# Editing a nanobody against a Bacteroides dehydratase

The target was 3-hydroxylacyl-ACP dehydratase from Bacteroides.

Target sequence: MLLDNFYTILSSELSDSTAWIIQIELNPGHPVYQGHFPGHPVVPGVCLLQLIKECVEDIRQQKLQVAQVSSCKFLSAINPIVTPYISVALTFKETGEGILQLQAEGTVKEGIVKENIVKENSVKEYTIEENSVEENTVKNECFIKLKAALTPTV

Starting nanobody, numbered sequentially along its chain: QVQLVESGGGLVQAGASLRLSCAASGSTFKYGLILMGWYRQAPGKQRELVAAIRSGSGYTNYADSVKGRFTISRDRAKNMVYLQMNSLKPEDTAVYYCNFVYYTGTRSENSWGQGTQVTVSS

Here is the predicted structure of the unmutated complex.
């Protein structure tokens, strides 16, 4: 299943009184990528949804289920070999009766300068300035936006 | 800033082995480790990557000159990184530095050790 060695939480911070920032390393060696897609790994959208739910469960120390998805936008594909580091911003509020209204955004994290050297070809293809020869092409861009209602699992 | 301390360097004969260790000192439990690595600098040369390991997945990368001879590993619980150096050659002579990349809140930073000398005599 998804969570066996799919990702690692590197840090978890409450950046405001209501917003959590979770820093994540994706595992490019996960078996799912053998089929999704051979030679061109892409993080499956359903795996991102499950990952987000599990981040909320970890914060709440509570098993949850997705009761309703009001919107889910997959804005770009993630290749876990090229951009293994992502950030998930979580805002949720209880609306009574145990329902959590969740807003989540996933962004790709810059900070792979030394990792781009590990992937030499990608660094060479995307060098933009001479004093930044190790320049990565990883952007701090949102790749998923989610609005959902979560409820306790009975 | 995290303070890093390397150990395990020394003078050895060609063909010998050494194991380098690097430990973070101070209050490092607040920092999320991203990447740990070993670099080296020989006299008159630029500092170069030897090996790196990702904190979460354990995904590794090696310089071509050390593949098959050196092995990087880490202990996430102890915030330590190791370099097993086998079949050492005179050209491996250098000061070896460890580097940790880590989160401080939402930003990433890195720290360097002071270095440990490895000398391989022929």

All structures and binding outcomes here came from computation, not experiment.

## CDR2 and the flanking loops

The first candidate, G56L+Y103F, was a far poorer predicted binder than the starting template. In the template, CDR2's Gly56 made a backbone hydrogen bond to target Glu25, and CDR3's Tyr103 lay against target Leu10 and Gln23. The candidate had no reliable pose, leaving its contacts unknown. Leucine may have strained a turn suited to glycine, but either edit could have been responsible.

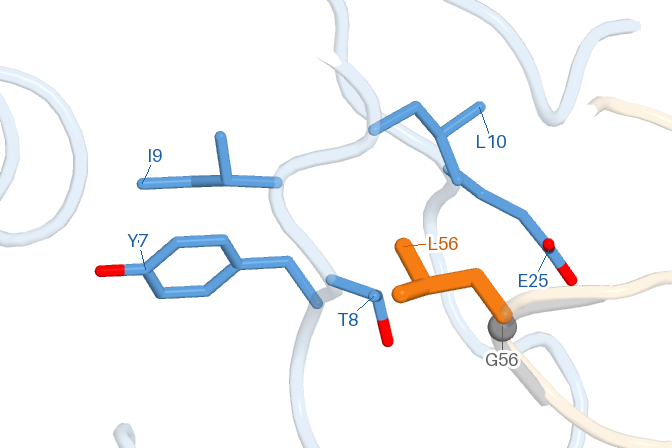
G56L overlaid on the template's pose, with the old residue gray, the new one orange, and target residues including Tyr7, Leu10 and Glu25 blue. Only one of the repeated predictions is pictured each time, with dashes for its possible hydrogen bonds; the description keeps to bonds found in a majority of the models.

With S55R+Y103F, predicted binding was much weaker. Ser55 in CDR2 had only grazed target Glu25. Arginine can pair with glutamate, but no dependable pose emerged to support such a salt bridge. Both candidates so far had removed the binder's Tyr103 hydroxyl, making that loss a suspect.

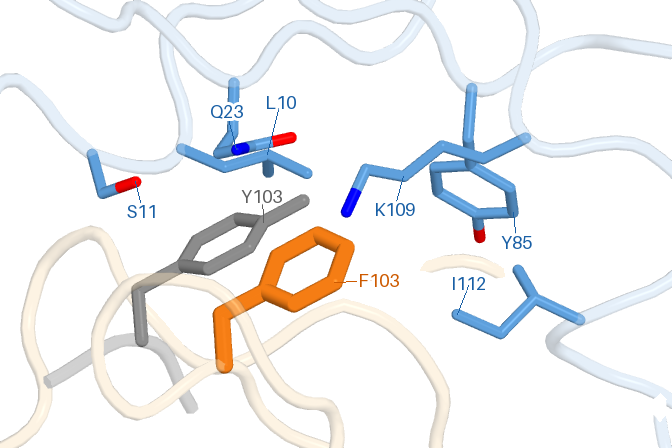
Y103F beside target Leu10, Gln23 and Tyr85.

L35Y was predicted to be very harmful. Leu35 in CDR1 had brushed target Tyr85, and the edited nanobody could not be placed with confidence. A light contact evidently did not guarantee room for a larger, more rigid side chain.

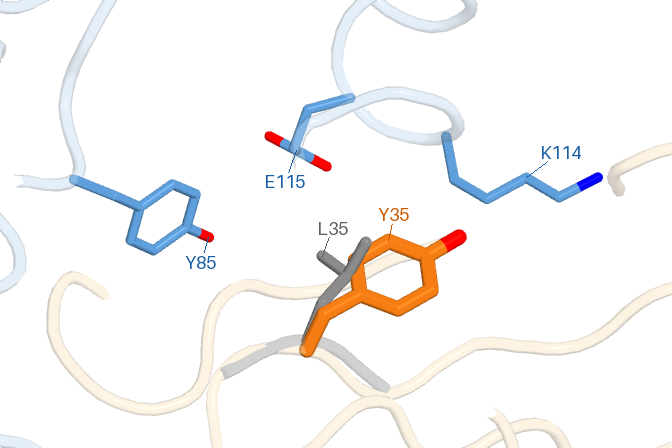
L35Y overlaid on the template's pose near target Tyr85, Lys114 and Glu115.

R54K+Y59R gave a far poorer predicted binder, with no settled pose. In CDR2, Arg54 had rested against target Glu25 and Pro84, and Tyr59 against target Pro28. Aromatic rings pack well on proline, and lysine lacks arginine's flat guanidinium group, so either edit may have removed a useful surface.

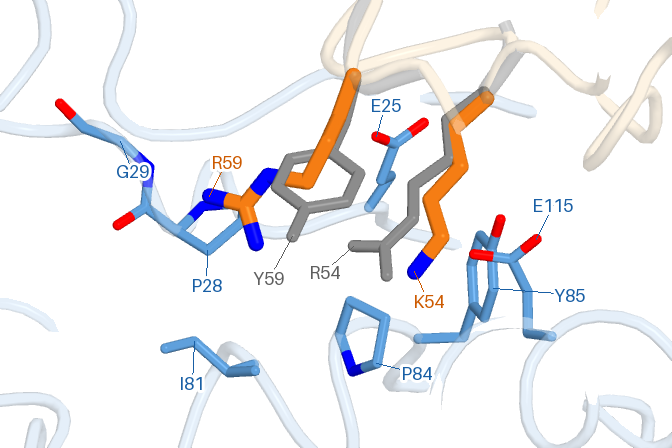
R54K+Y59R overlaid on the template's pose near target Glu25, Pro28 and Pro84.

R54H alone made predicted binding much weaker and the pose uncertain. Histidine is shorter than arginine and mostly neutral, so it probably could not replace a long, positive side chain beside target Glu25 and Pro84.

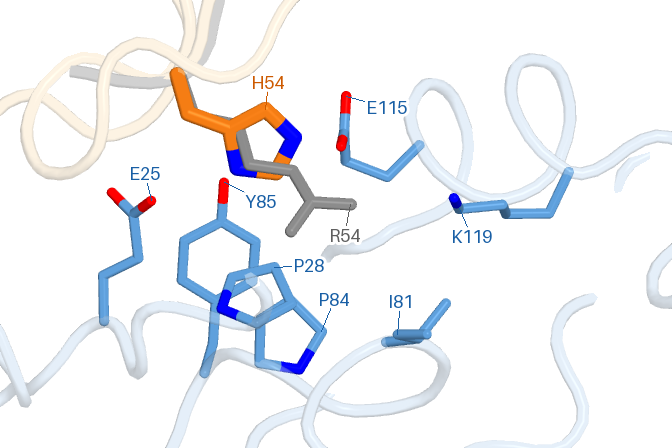
R54H overlaid on the template's pose near target Glu25, Ile81 and Pro84.

## Contacts across the three loops

Y103Q+T106N was predicted to be strongly harmful. In CDR3, Tyr103 had covered target Leu10 and Gln23, while Thr106 met target Ile21. No trustworthy pose remained, perhaps because polar amides were poor substitutes for a ring and a methyl group against these largely nonpolar partners.

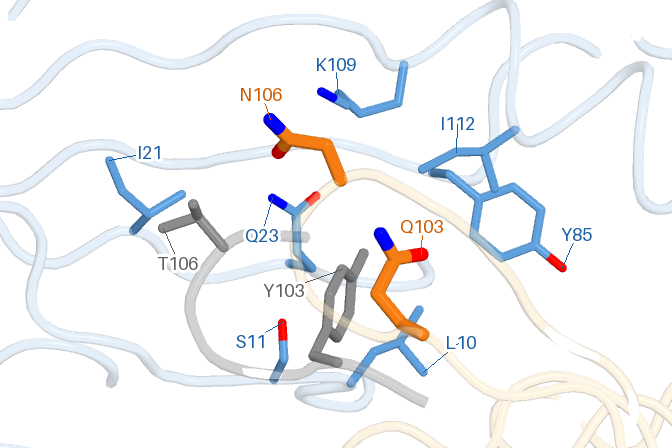
Y103Q+T106N beside target Leu10, Ile21 and Gln23.

L35K+Y59W was a much poorer predicted binder and lacked a reliable pose. It put a charge where the binder's Leu35 had skimmed target Tyr85, and enlarged the ring that had met target Pro28. Either the polarity or the bulk could have been the problem.

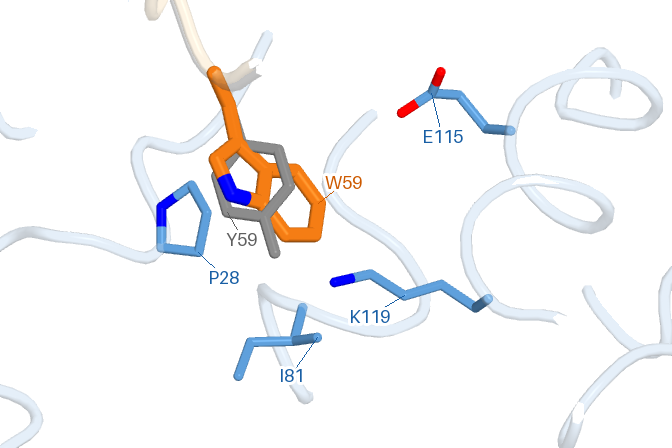
Y59W overlaid on the template's pose near target Pro28 and Ile81.

For G32L+S57G, predicted binding was far weaker, and no new contacts could be assigned. Gly32 in CDR1 had just reached target Leu10. Ser57 in CDR2 had hydrogen-bonded to target Glu25 through both backbone and side chain, and leaned on target Asn27. Glycine removed that side chain, while leucine may have crowded CDR1.

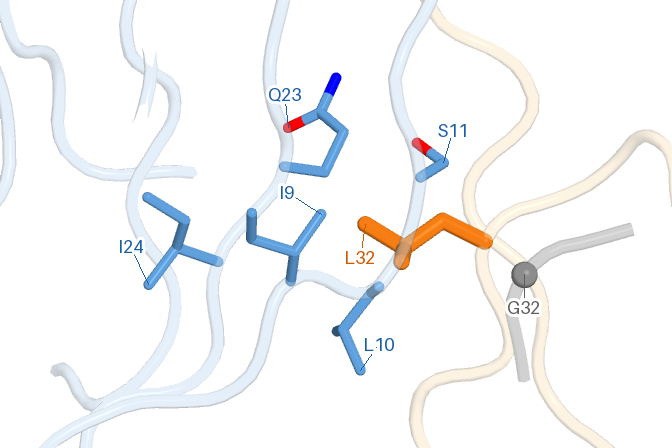
G32L overlaid on the template's pose near target Ile9, Leu10 and Gln23.

G56A+T106Y was predicted to be very harmful, leaving the pose unresolved. It enlarged both the glycine bonded to target Glu25 and the threonine against target Ile21. Both sites may have been short of space, though neither edit was tested alone.

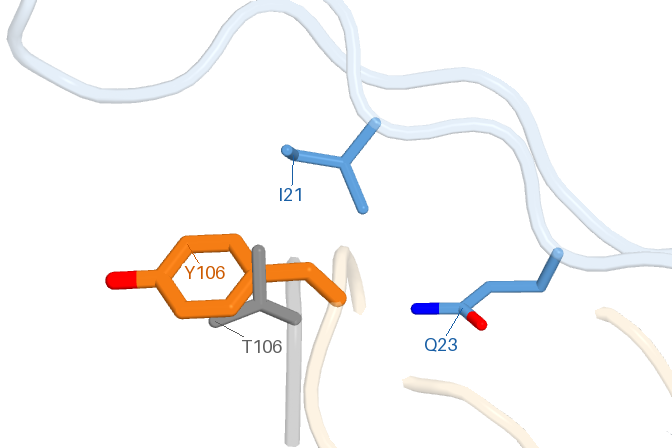
T106Y beside target Ile21 and Gln23.

S55Y was predicted to be harmless, with binding about unchanged. The pose shifted, and the tyrosine grazed target Leu10 as well as Glu25, which serine had already brushed. The ring seemed to fit without finding a firm partner, and the template was retained.

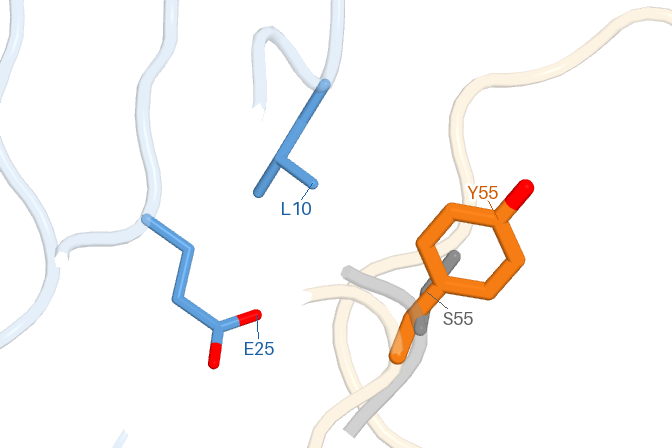
S55Y beside target Leu10 and Glu25.

Y103F+T106G produced a far poorer predicted binder with no dependable pose. It removed the hydroxyl from the ring against target Leu10 and Gln23, and the side chain against target Ile21. Every candidate containing Y103F had fared badly, but always alongside another edit. The starting design was still the template.

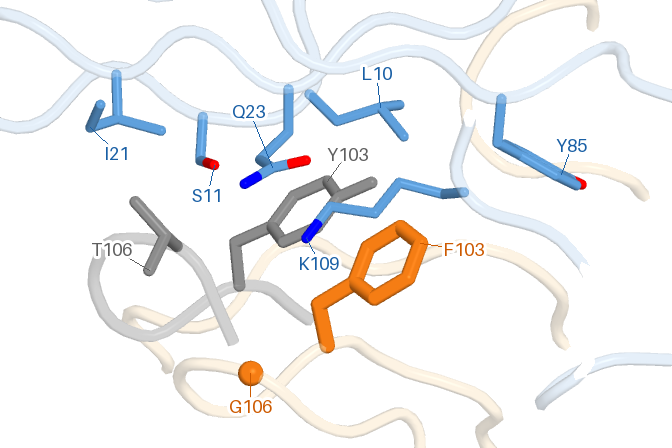
Y103F+T106G beside target Leu10, Ile21 and Gln23.

## CDR1 and the target helix

With G37L, predicted binding was stronger. Gly37 in CDR1 had made no lasting target contact, whereas leucine lightly touched the target's helical residues Asn116 and Ile117. The pose shifted, and the binder's Leu35 now packed against target Ile117. The benefit may therefore have come partly from repositioning a hydrophobic neighbor. This candidate became the template.

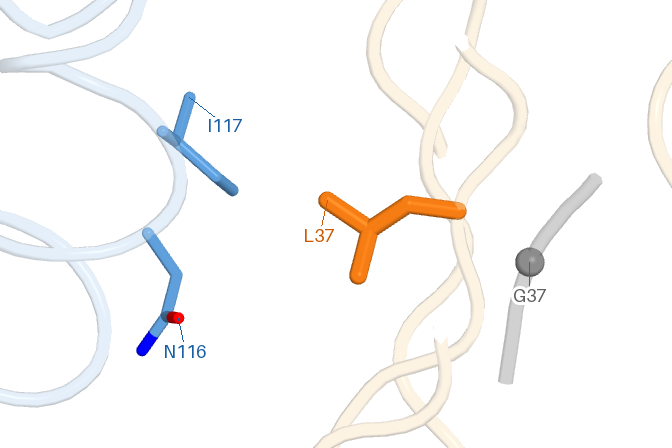
G37L beside target Asn116 and Ile117.

## The strands around target Glu25

S55Y+T104V was predicted to be helpful, and both edits entered the template. The binder's Tyr55 again grazed target Leu10 and Glu25, while position 104 in CDR3 had no steady contact as either threonine or valine. Elsewhere, framework Leu49 gained packing against target Asn121. The edited residues' contacts did not explain the improvement, and S55Y had been neutral only on a different template, so neither edit could take the credit.

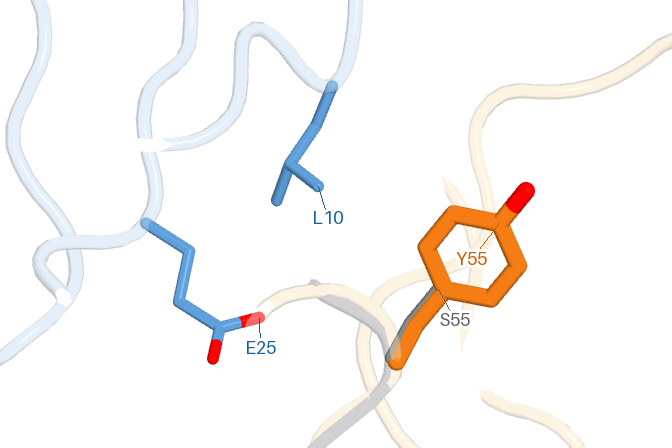
S55Y with target Leu10 and Glu25.

R54K+S57Y was a poorer predicted binder and was not kept. In this template, Arg54 packed against target Glu25 and Pro84 and hydrogen-bonded to the backbone of target Pro80 and Ile81. Lysine exchanged all of this for packing against target Tyr126. The binder's Tyr57 lost serine's side-chain bond to target Glu25 but kept the backbone one. It spread over target Asp4, Tyr7, Thr8, Glu25, Leu26 and Asn27, and bonded to the backbone of Tyr7 and Thr8.

As the pose shifted, the binder's Leu35 reached target Tyr126, and its Tyr59 hydrogen-bonded to target Asn27 and the Gly29 backbone. However, binder residues Ile34, Tyr39 and Leu49 lost their packing against target Leu10, Glu120 and Asn121, respectively. Losing arginine's anchoring plausibly outweighed the gains, consistent with the earlier R54H result.

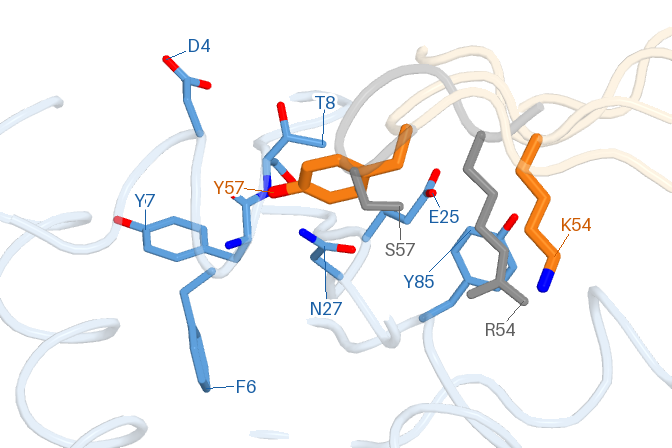
R54K+S57Y among target Asp4, Tyr7, Thr8, Glu25, Asn27 and Tyr85.

## CDR3 and CDR1 near target Leu10

G105Y was predicted to be very harmful. Gly105 in CDR3 had made only glancing contact with target Ser11 and Glu13, and the tyrosine candidate could not be placed reliably. The loop may have needed glycine's small size or backbone freedom.

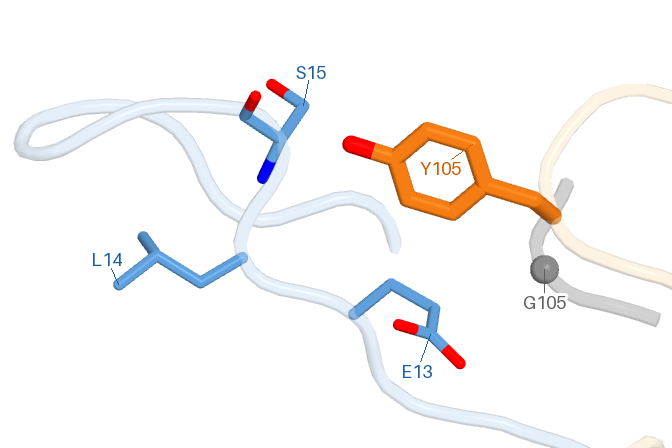
G105Y overlaid on the template's pose near target Glu13, Leu14 and Ser15.

L33D+V101Y led to much weaker predicted binding and an uncertain pose. Leu33 in CDR1 had brushed target Leu10, and Val101 in CDR3 had brushed target Asn116. A charge beside leucine or a bulky ring beside the helix could each have disturbed the fit.

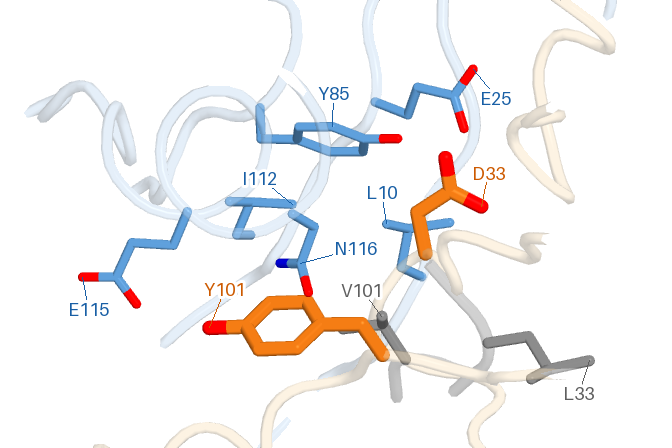
L33D+V101Y overlaid on the template's pose near target Leu10, Glu25 and Asn116.

L33H+I34V was a far poorer predicted binder, without a settled pose, so the template stood. Ile34 in CDR1 had nestled against target Leu10, Tyr85 and Ile112 and made a backbone hydrogen bond to Tyr85. Valine may have underfilled that space, or histidine may have been too polar beside target Leu10.

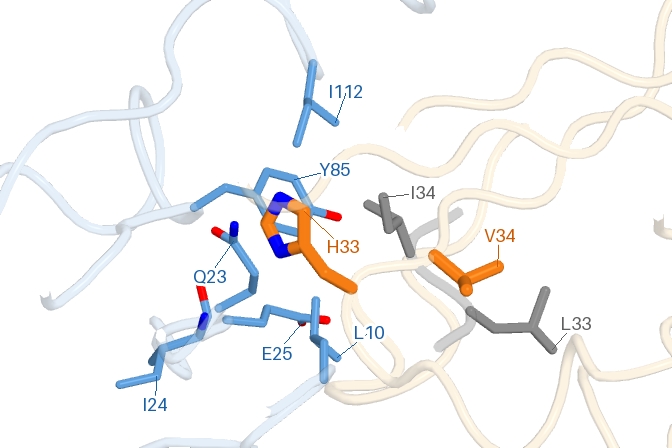
L33H+I34V overlaid on the template's pose near target Leu10, Tyr85 and Ile112.

## The target's N-terminal segment and Ile112

S57F+S108T gave a better predicted binder, and both edits were kept. The binder's Phe57 gave up serine's side-chain hydrogen bond to target Glu25 but retained the backbone bond. Where serine had packed only against target Asn27, the ring also covered target Asp4, Asn5, Tyr7, Thr8, Glu25 and Leu26. In CDR3, Thr108 met target Ile112, whereas Ser108 had lacked a steady partner.

The binder's Tyr59 gained packing against target Asn27 and hydrogen bonds to Asn27 and the Gly29 backbone. In exchange, its Ile34 lost packing against target Leu10 and the bond to target Tyr85, and its Leu49 left target Asn121. Tyrosine at position 57 had covered much the same patch in a poorer candidate, so the difference could have come from keeping Arg54, adding Thr108 or omitting the ring's hydroxyl.

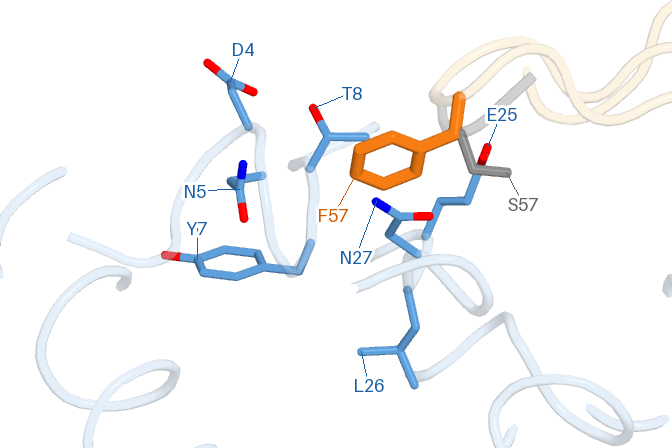
S57F among target Asp4, Asn5, Tyr7, Thr8, Glu25, Leu26 and Asn27.

## The whole interface

The best design overall carried G37L+S55Y+S57F+T104V+S108T. It was a far better predicted binder than the start, with a confidently modelled interface.

Final sequence: QVQLVESGGGLVQAGASLRLSCAASGSTFKYGLILMLWYRQAPGKQRELVAAIRYGFGYTNYADSVKGRFTISRDRAKNMVYLQMNSLKPEDTAVYYCNFVYYVGTRTENSWGQGTQVTVSS

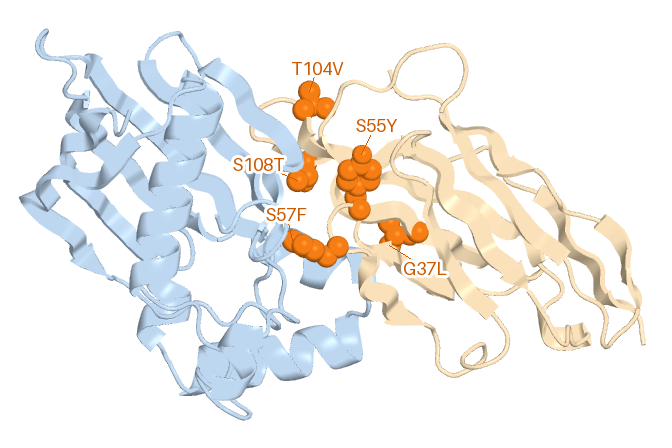
The final complex, with the target pale blue, the binder pale orange and the side chains that differ from the start as orange spheres.

The predictions favored a CDR2 that held target Glu25 through the backbone of binder positions 56 and 57, with Phe57 over the target's N-terminal segment, Tyr59 against target Asn27 and Pro28, and Arg54 retained. In CDR1 they favored aliphatic side chains: Ile34 against target Tyr85 and Ile112, and Leu35 and Leu37 toward target Asn116 and Ile117. The binder's Ala52 and Asn61 also met that isoleucine. In CDR3, the favored design placed Tyr103 against target Gln23 and Lys109, and compact threonines at 106 and 108 against target Ile21 and Ile112. Of the retained edits, only G37L was predicted to help when made alone.

The predictions most directly disfavored tyrosine at binder positions 35 and 105 and histidine at 54. Less conclusively, paired edits argued against enlarging Gly32, Gly56 or Val101, making Leu33 or Leu35 polar, shortening Ile34, or replacing Tyr59, Tyr103 or Thr106.